Substitutions in a nanobody modelled against cyclopentanol dehydrogenase

The surface this nanobody covers on bacterial cyclopentanol dehydrogenase centres on a helix that presents alanines and a leucine, with an arginine near one end. Beside it lie a stretch of nonpolar strand and loops with charged residues around them. All structures here are computed, as is the direction of each change in binding, and no experiment has checked them.

Target sequence: MLGGAIVNISSIAGLVGHKLSNETYAASKGAVTLLTKSVAVRYAQDQVRCNSIHPCTVDTPMMRELFQDPERQRERLGEVPLGRVATARDVANAALFLASDEASFITGVGLPVDGADGVLK

Starting nanobody: EVQLVESGGGLVQAGGSLRLSCAASGSSAPILVMGWYRQAPGKQRVVVASILDTGRAAYSNSVKGRFTISRDNAKNTVYLQMNSLKPEDTAVYYCWLLDEDLGFYWGQGTQVTVSS

The two are predicted to dock like this:
Amino acid sequence: MLGGAIVNISSIAGLVGHKLSNETYAASKGAVTLLTKSVAVRYAQDQVRCNSIHPCTVDTPMMRELFQDPERQRERLGEVPLGRVATARDVANAALFLASDEASFITGVGLPVDGADGVLK
Amino acid sequence: EVQLVESGGGLVQAGGSLRLSCAASGSSAPILVMGWYRQAPGKQRVVVASILDTGRAAYSNSVKGRFTISRDNAKNTVYLQMNSLKPEDTAVYYCWLLDEDLGFYWGQGTQVTVSS
Repeated sequence: MLGGAIVNISSIAGLVGHKLSNETYAASKGAVTLLTKSVAVRYAQDQVRCNSIHPCTVDTPMMRELFQDPERQRERLGEVPLGRVATARDVANAALFLASDEASFITGVGLPVDGADGVLK
Repeated sequence: EVQLVESGGGLVQAGGSLRLSCAASGSSAPILVMGWYRQAPGKQRVVVASILDTGRAAYSNSVKGRFTISRDNAKNTVYLQMNSLKPEDTAVYYCWLLDEDLGFYWGQGTQVTVSS
């Protein structure tokens, strides 16, 4: 049996309602959440694990452009209890873990990488 | 535009070895993760091995101990040393990367065929 791991990147909007995200974006990311669980169950017999990562706001060029507006910056930072937005490295570290043998019994989960953003909603 | 060029695939007997290489070009952001996934006929694409810019690597259980991933950050190149190859390792192997802006890119793949 080959085995392996699949890691899908979604967002916190795919786990909970998010007041700053539109419904179309949330629906598309929710589909990744459900697909992750379906794949995990369907292909477990092949020893394939499938998990998703759900970051809060991530520091990207698009978000840096939005953050030129101080009010939008305050709104996004106010959502995250750890007091900062996520970085691509935060996401990469989580992805590497989920793909590794250290996560060998972890499948079908959506892992928040969100500084507790989703917990307060 | 980001381009990934794989090389090193081919036909090999069981127990043999191959070394895959993949060079990335055109990235406007620093590359955080490089790796390999594979797809055997009729199966899902699965991650085989991945490596951070720091050198920290992760492997699937099916290849751990047999495959070694490494990278040359100066050349934006990732390697996969594949030892003790089995017929079950037969697949198309795809190089991929994730950059600091969460850009995800992959190559066109290279065929690895392991005969019994």

Residues are numbered sequentially along each chain, not by an antibody scheme. Every substitution is in the nanobody, and each trial is made on and compared with the template, the highest-ranking design up to that point.

Trial 1 is R56G, removing a CDR2 arginine that lies against target L96. The design ranks far lower, and the model can no longer place the nanobody with confidence. Glycine frees the backbone as well as deleting the side chain, so it may unsettle the loop.

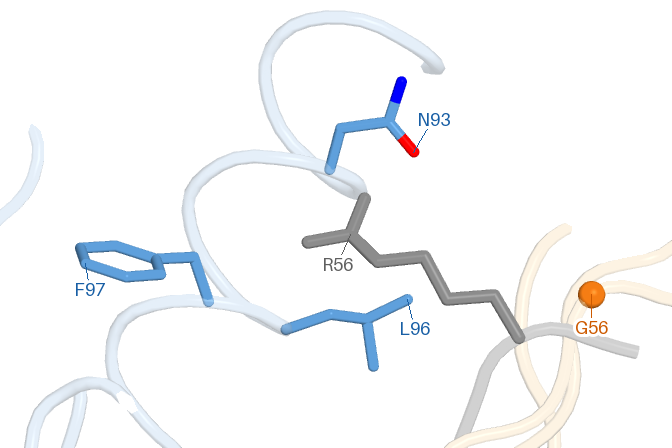
R56G beside target N93, L96 and F97, with the old side chain in gray, the new in orange and the target's residues in blue. These views use one predicted model apiece and draw its polar contacts as dashes; a bond that most other predictions lack is treated as absent in the text.

Trial 2 combines A58G+D101S. The CDR2 alanine rests on target L96 and S100, while the CDR3 aspartate meets target P61 and forms a salt bridge with target R64. Predicted binding is about the same, and the template stays. Both new residues only graze the target and the bridge is gone, while binder L52 gains target A92. Either the lost contacts matter little or that gain offsets them.

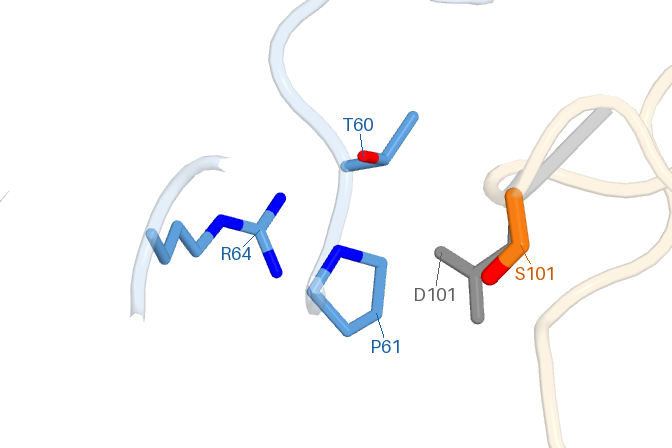
D101S with target T60, P61 and R64.

In trial 3, D99Y replaces a CDR3 aspartate that just brushes target A88. This is predicted to diminish binding sharply, and no reliable docking emerges. So faint a contact cannot explain the result; perhaps the aspartate helps shape CDR3.

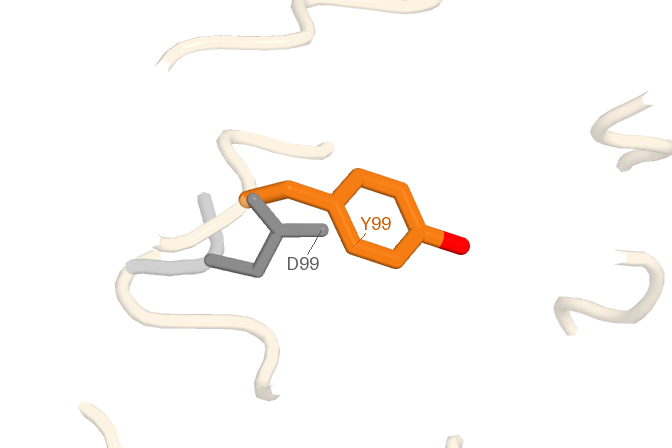
D99Y, with no target residue near enough to be drawn.

Trial 4, R56I+D99N, changes both the arginine on target L96 and the aspartate near target A88. The pair ranks far lower, again without a dependable placement. Asparagine keeps the aspartate's size but drops its charge, and isoleucine branches close to the backbone. Either could disturb its loop, and the trial cannot separate them.

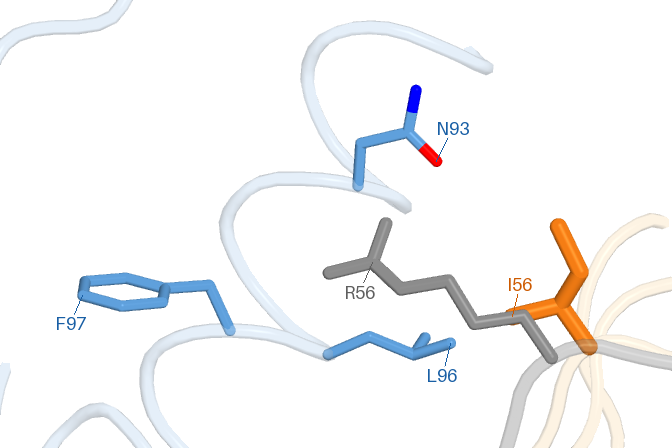
R56I with target N93, L96 and F97.

Trial 5 makes S50F+Y59L in CDR2. The serine scarcely reaches target L96, and the tyrosine shares a backbone hydrogen bond with target D101. Together they are predicted to boost binding, and both enter the template. Binder F50 spreads over target A95, L96 and A99, whereas L59 gives up the hydrogen bond. Binder Q44 and F104 gain target I6 and I9 respectively, while binder K64 packs less against target D101 and binder D101 loses its bridge to target R64. Burying the nonpolar helix face under a ring is the likeliest benefit, though neither substitution is tested alone.

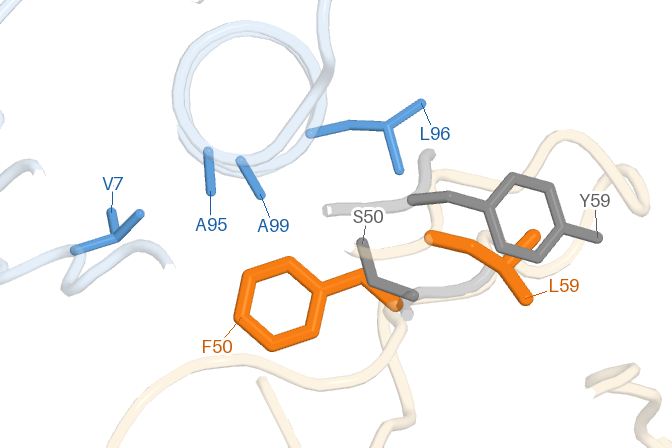
S50F+Y59L, shown with target V7, A95, L96 and A99.

Trial 6 is L102F, at a CDR3 leucine nestled against target V58, A88 and V91. It ranks higher and is carried forward. The phenylalanine keeps those partners and adds target T60; binder A58 also reaches target A99, and the bridge to target R64 returns. The broader ring probably fills this largely nonpolar hollow more completely.

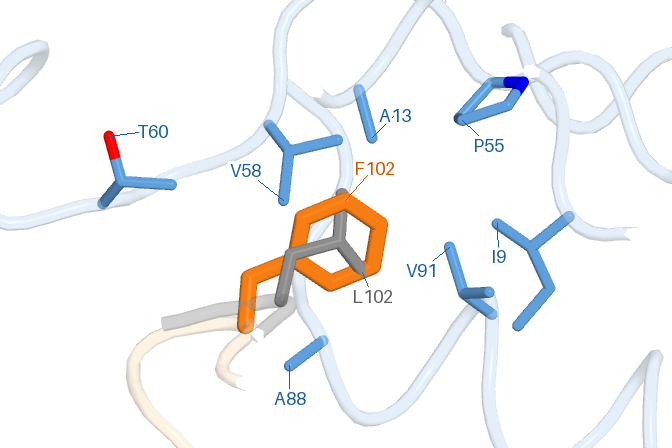
L102F among target I9, V58, T60, A88 and V91.

Trial 7 tries L32I+T54S. The CDR1 leucine touches target A88 and R89, and the CDR2 threonine grazes that same arginine. The prediction is diminished binding, so neither is kept. Binder I32 retains only target R89, and S54 has no lasting partner. The nanobody shifts, gaining contacts with target G3 and A92 but losing packing at binder V33, Q44 and V46. Moving the leucine's branch point may spoil its seat on the helix, although the serine could contribute.

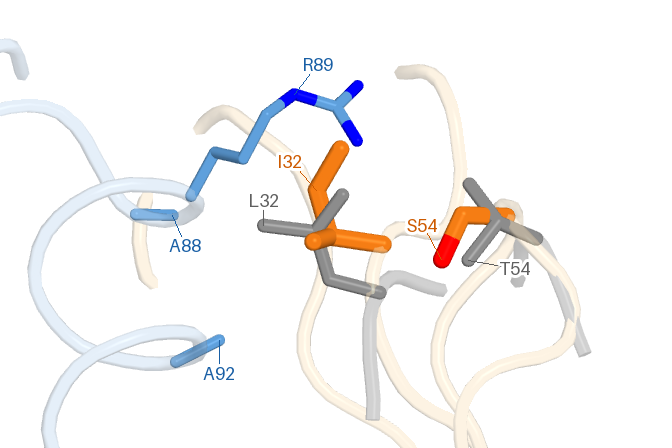
L32I+T54S, shown with target A88, R89 and A92.

In trial 8, V33L lengthens a CDR1 side chain that sits on target A92. The design ranks higher and becomes the template. The leucine stays on that alanine and binder L52 joins it there, while binder A58 loses target A99. An alanine leaves room above the helix, and one more carbon plausibly takes it up and tightens the surrounding nonpolar cluster.

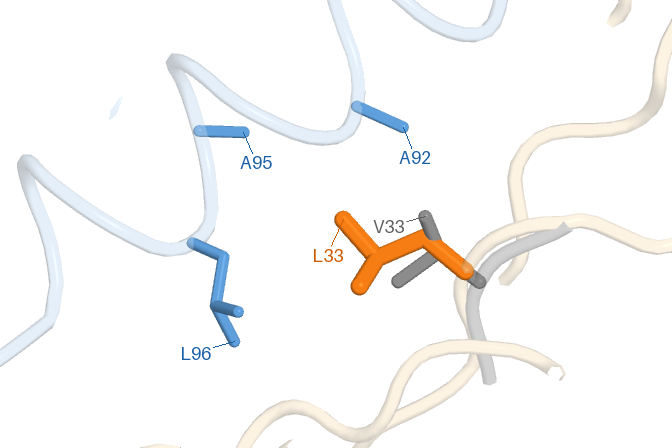
V33L facing target A92, A95 and L96.

Trial 9, L33W, puts a tryptophan in place of that leucine on target A92. Binding is predicted to diminish greatly, and the position of the nanobody becomes uncertain. The rigid double ring is probably too large for the space over the helix.

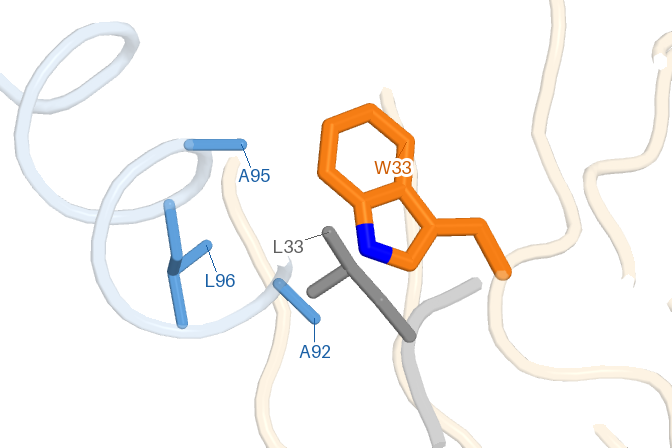
L33W facing target A92, A95 and L96.

Trial 10 is T54I, at the threonine that skims target R89. The ranking is essentially unchanged, and the template stands. The isoleucine finds no consistent partner, although binder S62 gains a hydrogen bond to the backbone of target L2. Extra nonpolar surface presumably earns nothing where it has nothing to cover.

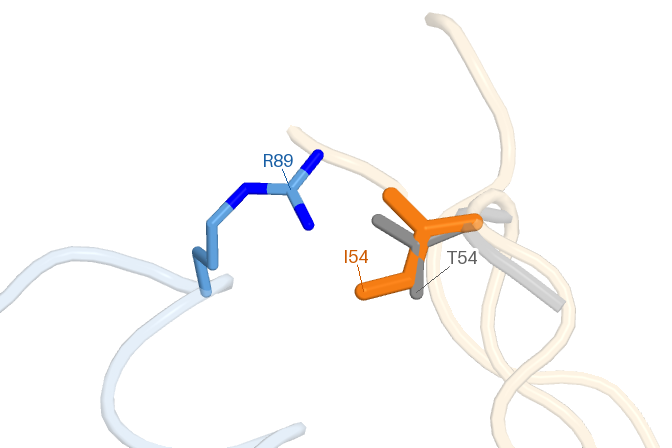
T54I near target R89.

Trial 11 takes D101S alone, replacing the aspartate that touches target P61 and pairs with target R64. Predicted binding holds level, and the serine is not adopted. It still meets the proline but forms no salt bridge. As trial 2 suggested, this ion pair seems dispensable, perhaps because water competes for both charges.

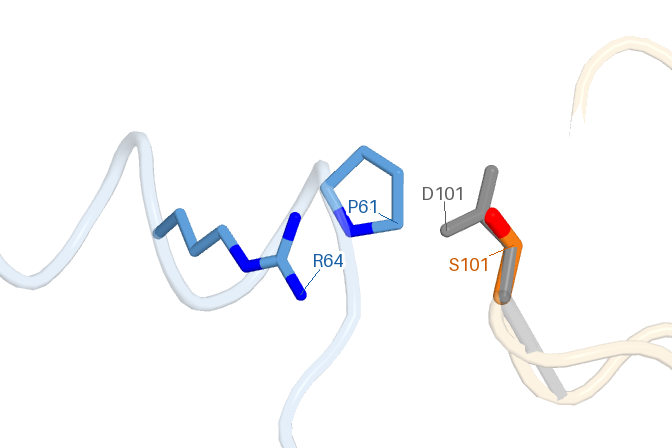
D101S beside target P61 and R64.

In trial 12, L98I reshapes a CDR3 residue lying on target A92. It ranks about even with the template, which is retained. The isoleucine keeps the contact, though binder L33 loses its own with that alanine. Either aliphatic shape appears to serve here.

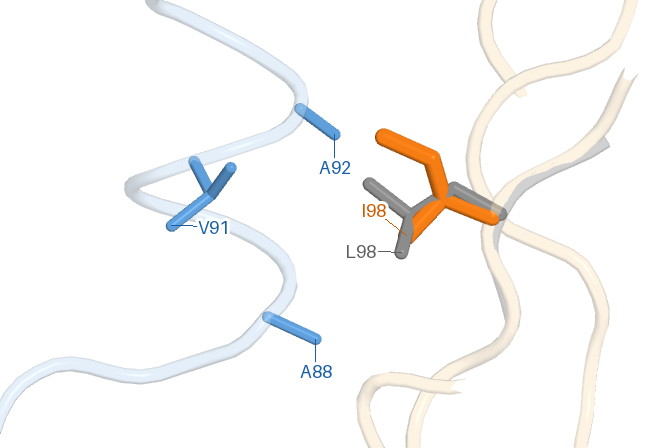
L98I with target A88, V91 and A92.

Trial 13 pairs L33W+D101Y, changing the leucine on target A92 and the aspartate at target P61 and R64. The result ranks far lower. Binder W33 lies against target I9 and A95 instead of A92, and binder L52 leaves that alanine too. Binder Y101 keeps the proline without the bridge, while binder E100 forms a new one with target R89. Given trial 9, the tryptophan is the likely cause, and its new contacts do not amount to a better fit.

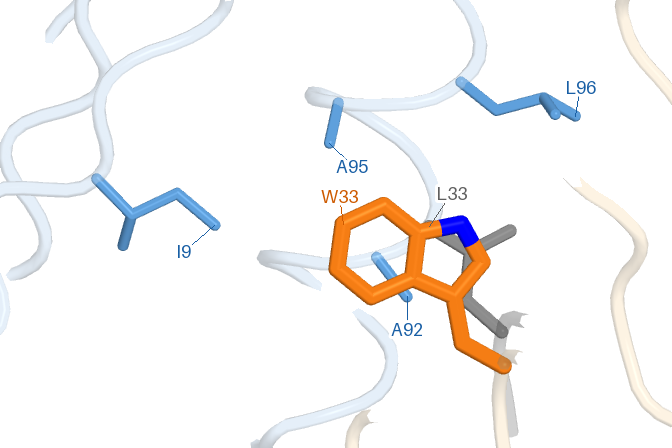
L33W with target I9, A92, A95 and L96.

Trial 14 is D53E+D99L. The first aspartate, in CDR2, forms a salt bridge with target R89, and the second lightly touches target A88. The combination is predicted to diminish binding. Binder E53 preserves the bridge and L99 remains marginal, but binder L52 loses target A92 and binder D101 loses target R64. Every design lacking binder D99 has ranked lower, which fits a role in shaping CDR3, though the longer glutamate may share the blame.

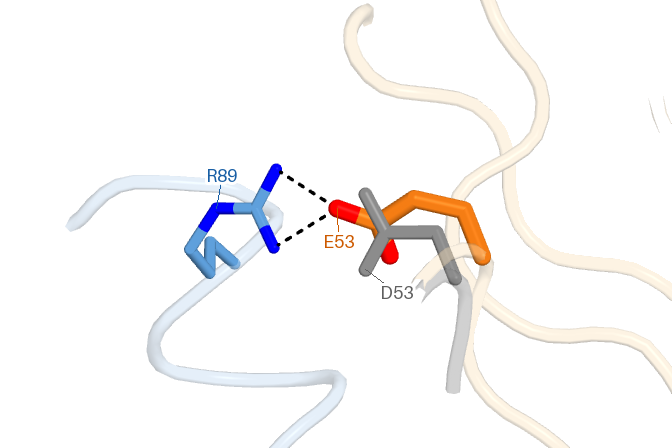
D53E opposite target R89.

Trial 15 makes R56P, at the arginine resting on target L96. The ranking hardly moves, and the template is unchanged. Proline makes only glancing contact with the leucine, and binder A58 regains target A99. The arginine's charge and reach therefore look inessential, at least in this template. Backbone shape may matter more, with proline supporting a loop conformation that glycine does not.

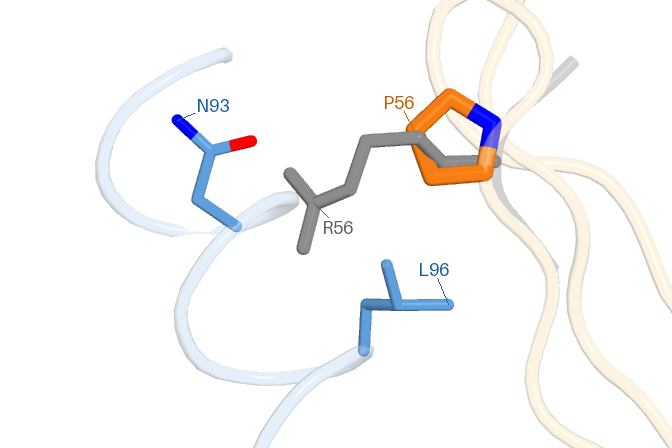
R56P beside target N93 and L96.

In trial 16, L33N swaps the leucine on target A92 for a polar residue of similar size. The prediction is greatly diminished binding. The asparagine only skirts target A92 and A95, and new contacts from binder L32 to target A92 and binder A58 to target A99 do not compensate. An amide probably pays to shed its water here, since alanine side chains offer no hydrogen bonds in return.

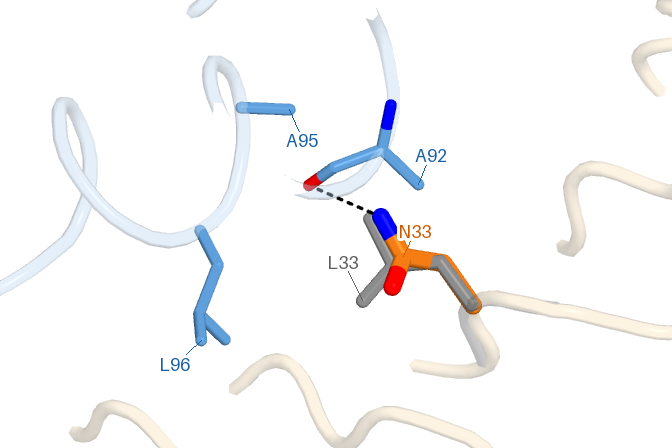
L33N facing target A92, A95 and L96.

Trial 17, T54Q, gives a longer polar side chain to the position that brushes target R89. Predicted binding is much as before, so the threonine stays. The glutamine hydrogen bonds to the arginine, and binder S62 touches target L2. A bond at the edge of the interface likely just replaces one with water.

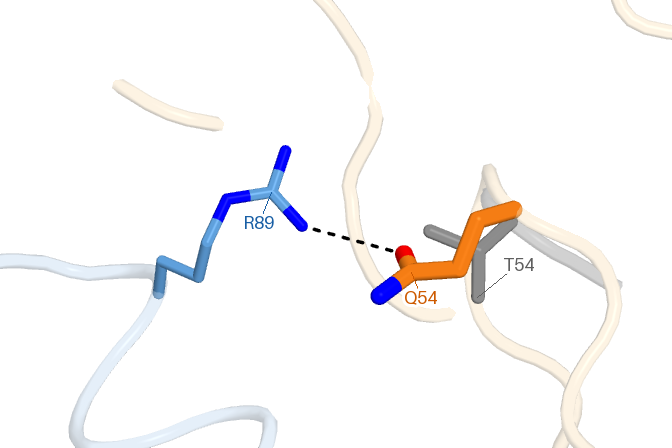
T54Q near target R89.

Trial 18 is A58F, enlarging the alanine that sits on target L96 and S100. The design ranks lower and is set aside. The ring keeps both partners and adds target A99. Binder V47 also gains that alanine, and binder W96 and F102 gain target I9, but binder L52 loses target A92. The added contacts do not explain the drop; possibly the ring levers CDR2 away from its best fit.

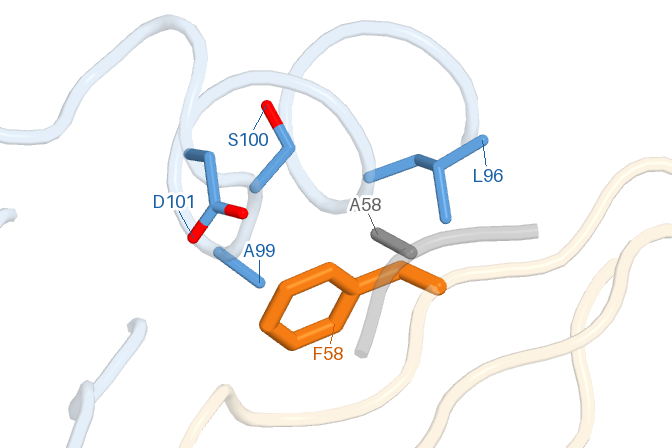
A58F with target L96, A99, S100 and D101.

The best design overall is the template from trial 8, carrying V33L+S50F+Y59L+L102F. It ranks far higher than the starting nanobody, and its interface is modelled with confidence.

Final nanobody: EVQLVESGGGLVQAGGSLRLSCAASGSSAPILLMGWYRQAPGKQRVVVAFILDTGRAALSNSVKGRFTISRDNAKNTVYLQMNSLKPEDTAVYYCWLLDEDFGFYWGQGTQVTVSS

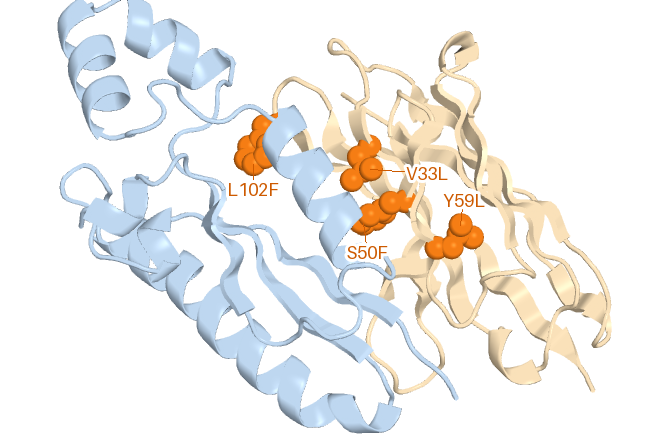
The whole final complex, with the target in pale blue, the nanobody in pale orange and the side chains that differ from the start as orange spheres.

What the predictions favor against this target is close nonpolar coverage of the helix from target A88 to A99. Binder position 102 does best with phenylalanine among target V58, T60, A88 and V91. Phenylalanine at binder position 50, introduced together with L59, covers target A95, L96 and A99. Over target A92, binder position 33 wants a medium aliphatic side chain: leucine beats valine, while tryptophan and asparagine fare far worse. Binder L32, L52 and either leucine or isoleucine at 98 complete the patch. The salt bridge from binder D53 to target R89, the backbone hydrogen bond from binder V47 to target A5 and the hydrogen bond from binder Q44 to target Y43 appear in both the starting and final designs, though their worth is not isolated.

The predictions also favor keeping binder D99 despite its slight contact, keeping binder position 58 small, and avoiding glycine at binder position 56. Polar contacts on the rim, from binder positions 54 and 101, make little predicted difference. Added bulk is favored only where the surface seems to have room for it, and more contacts alone do not make a better design.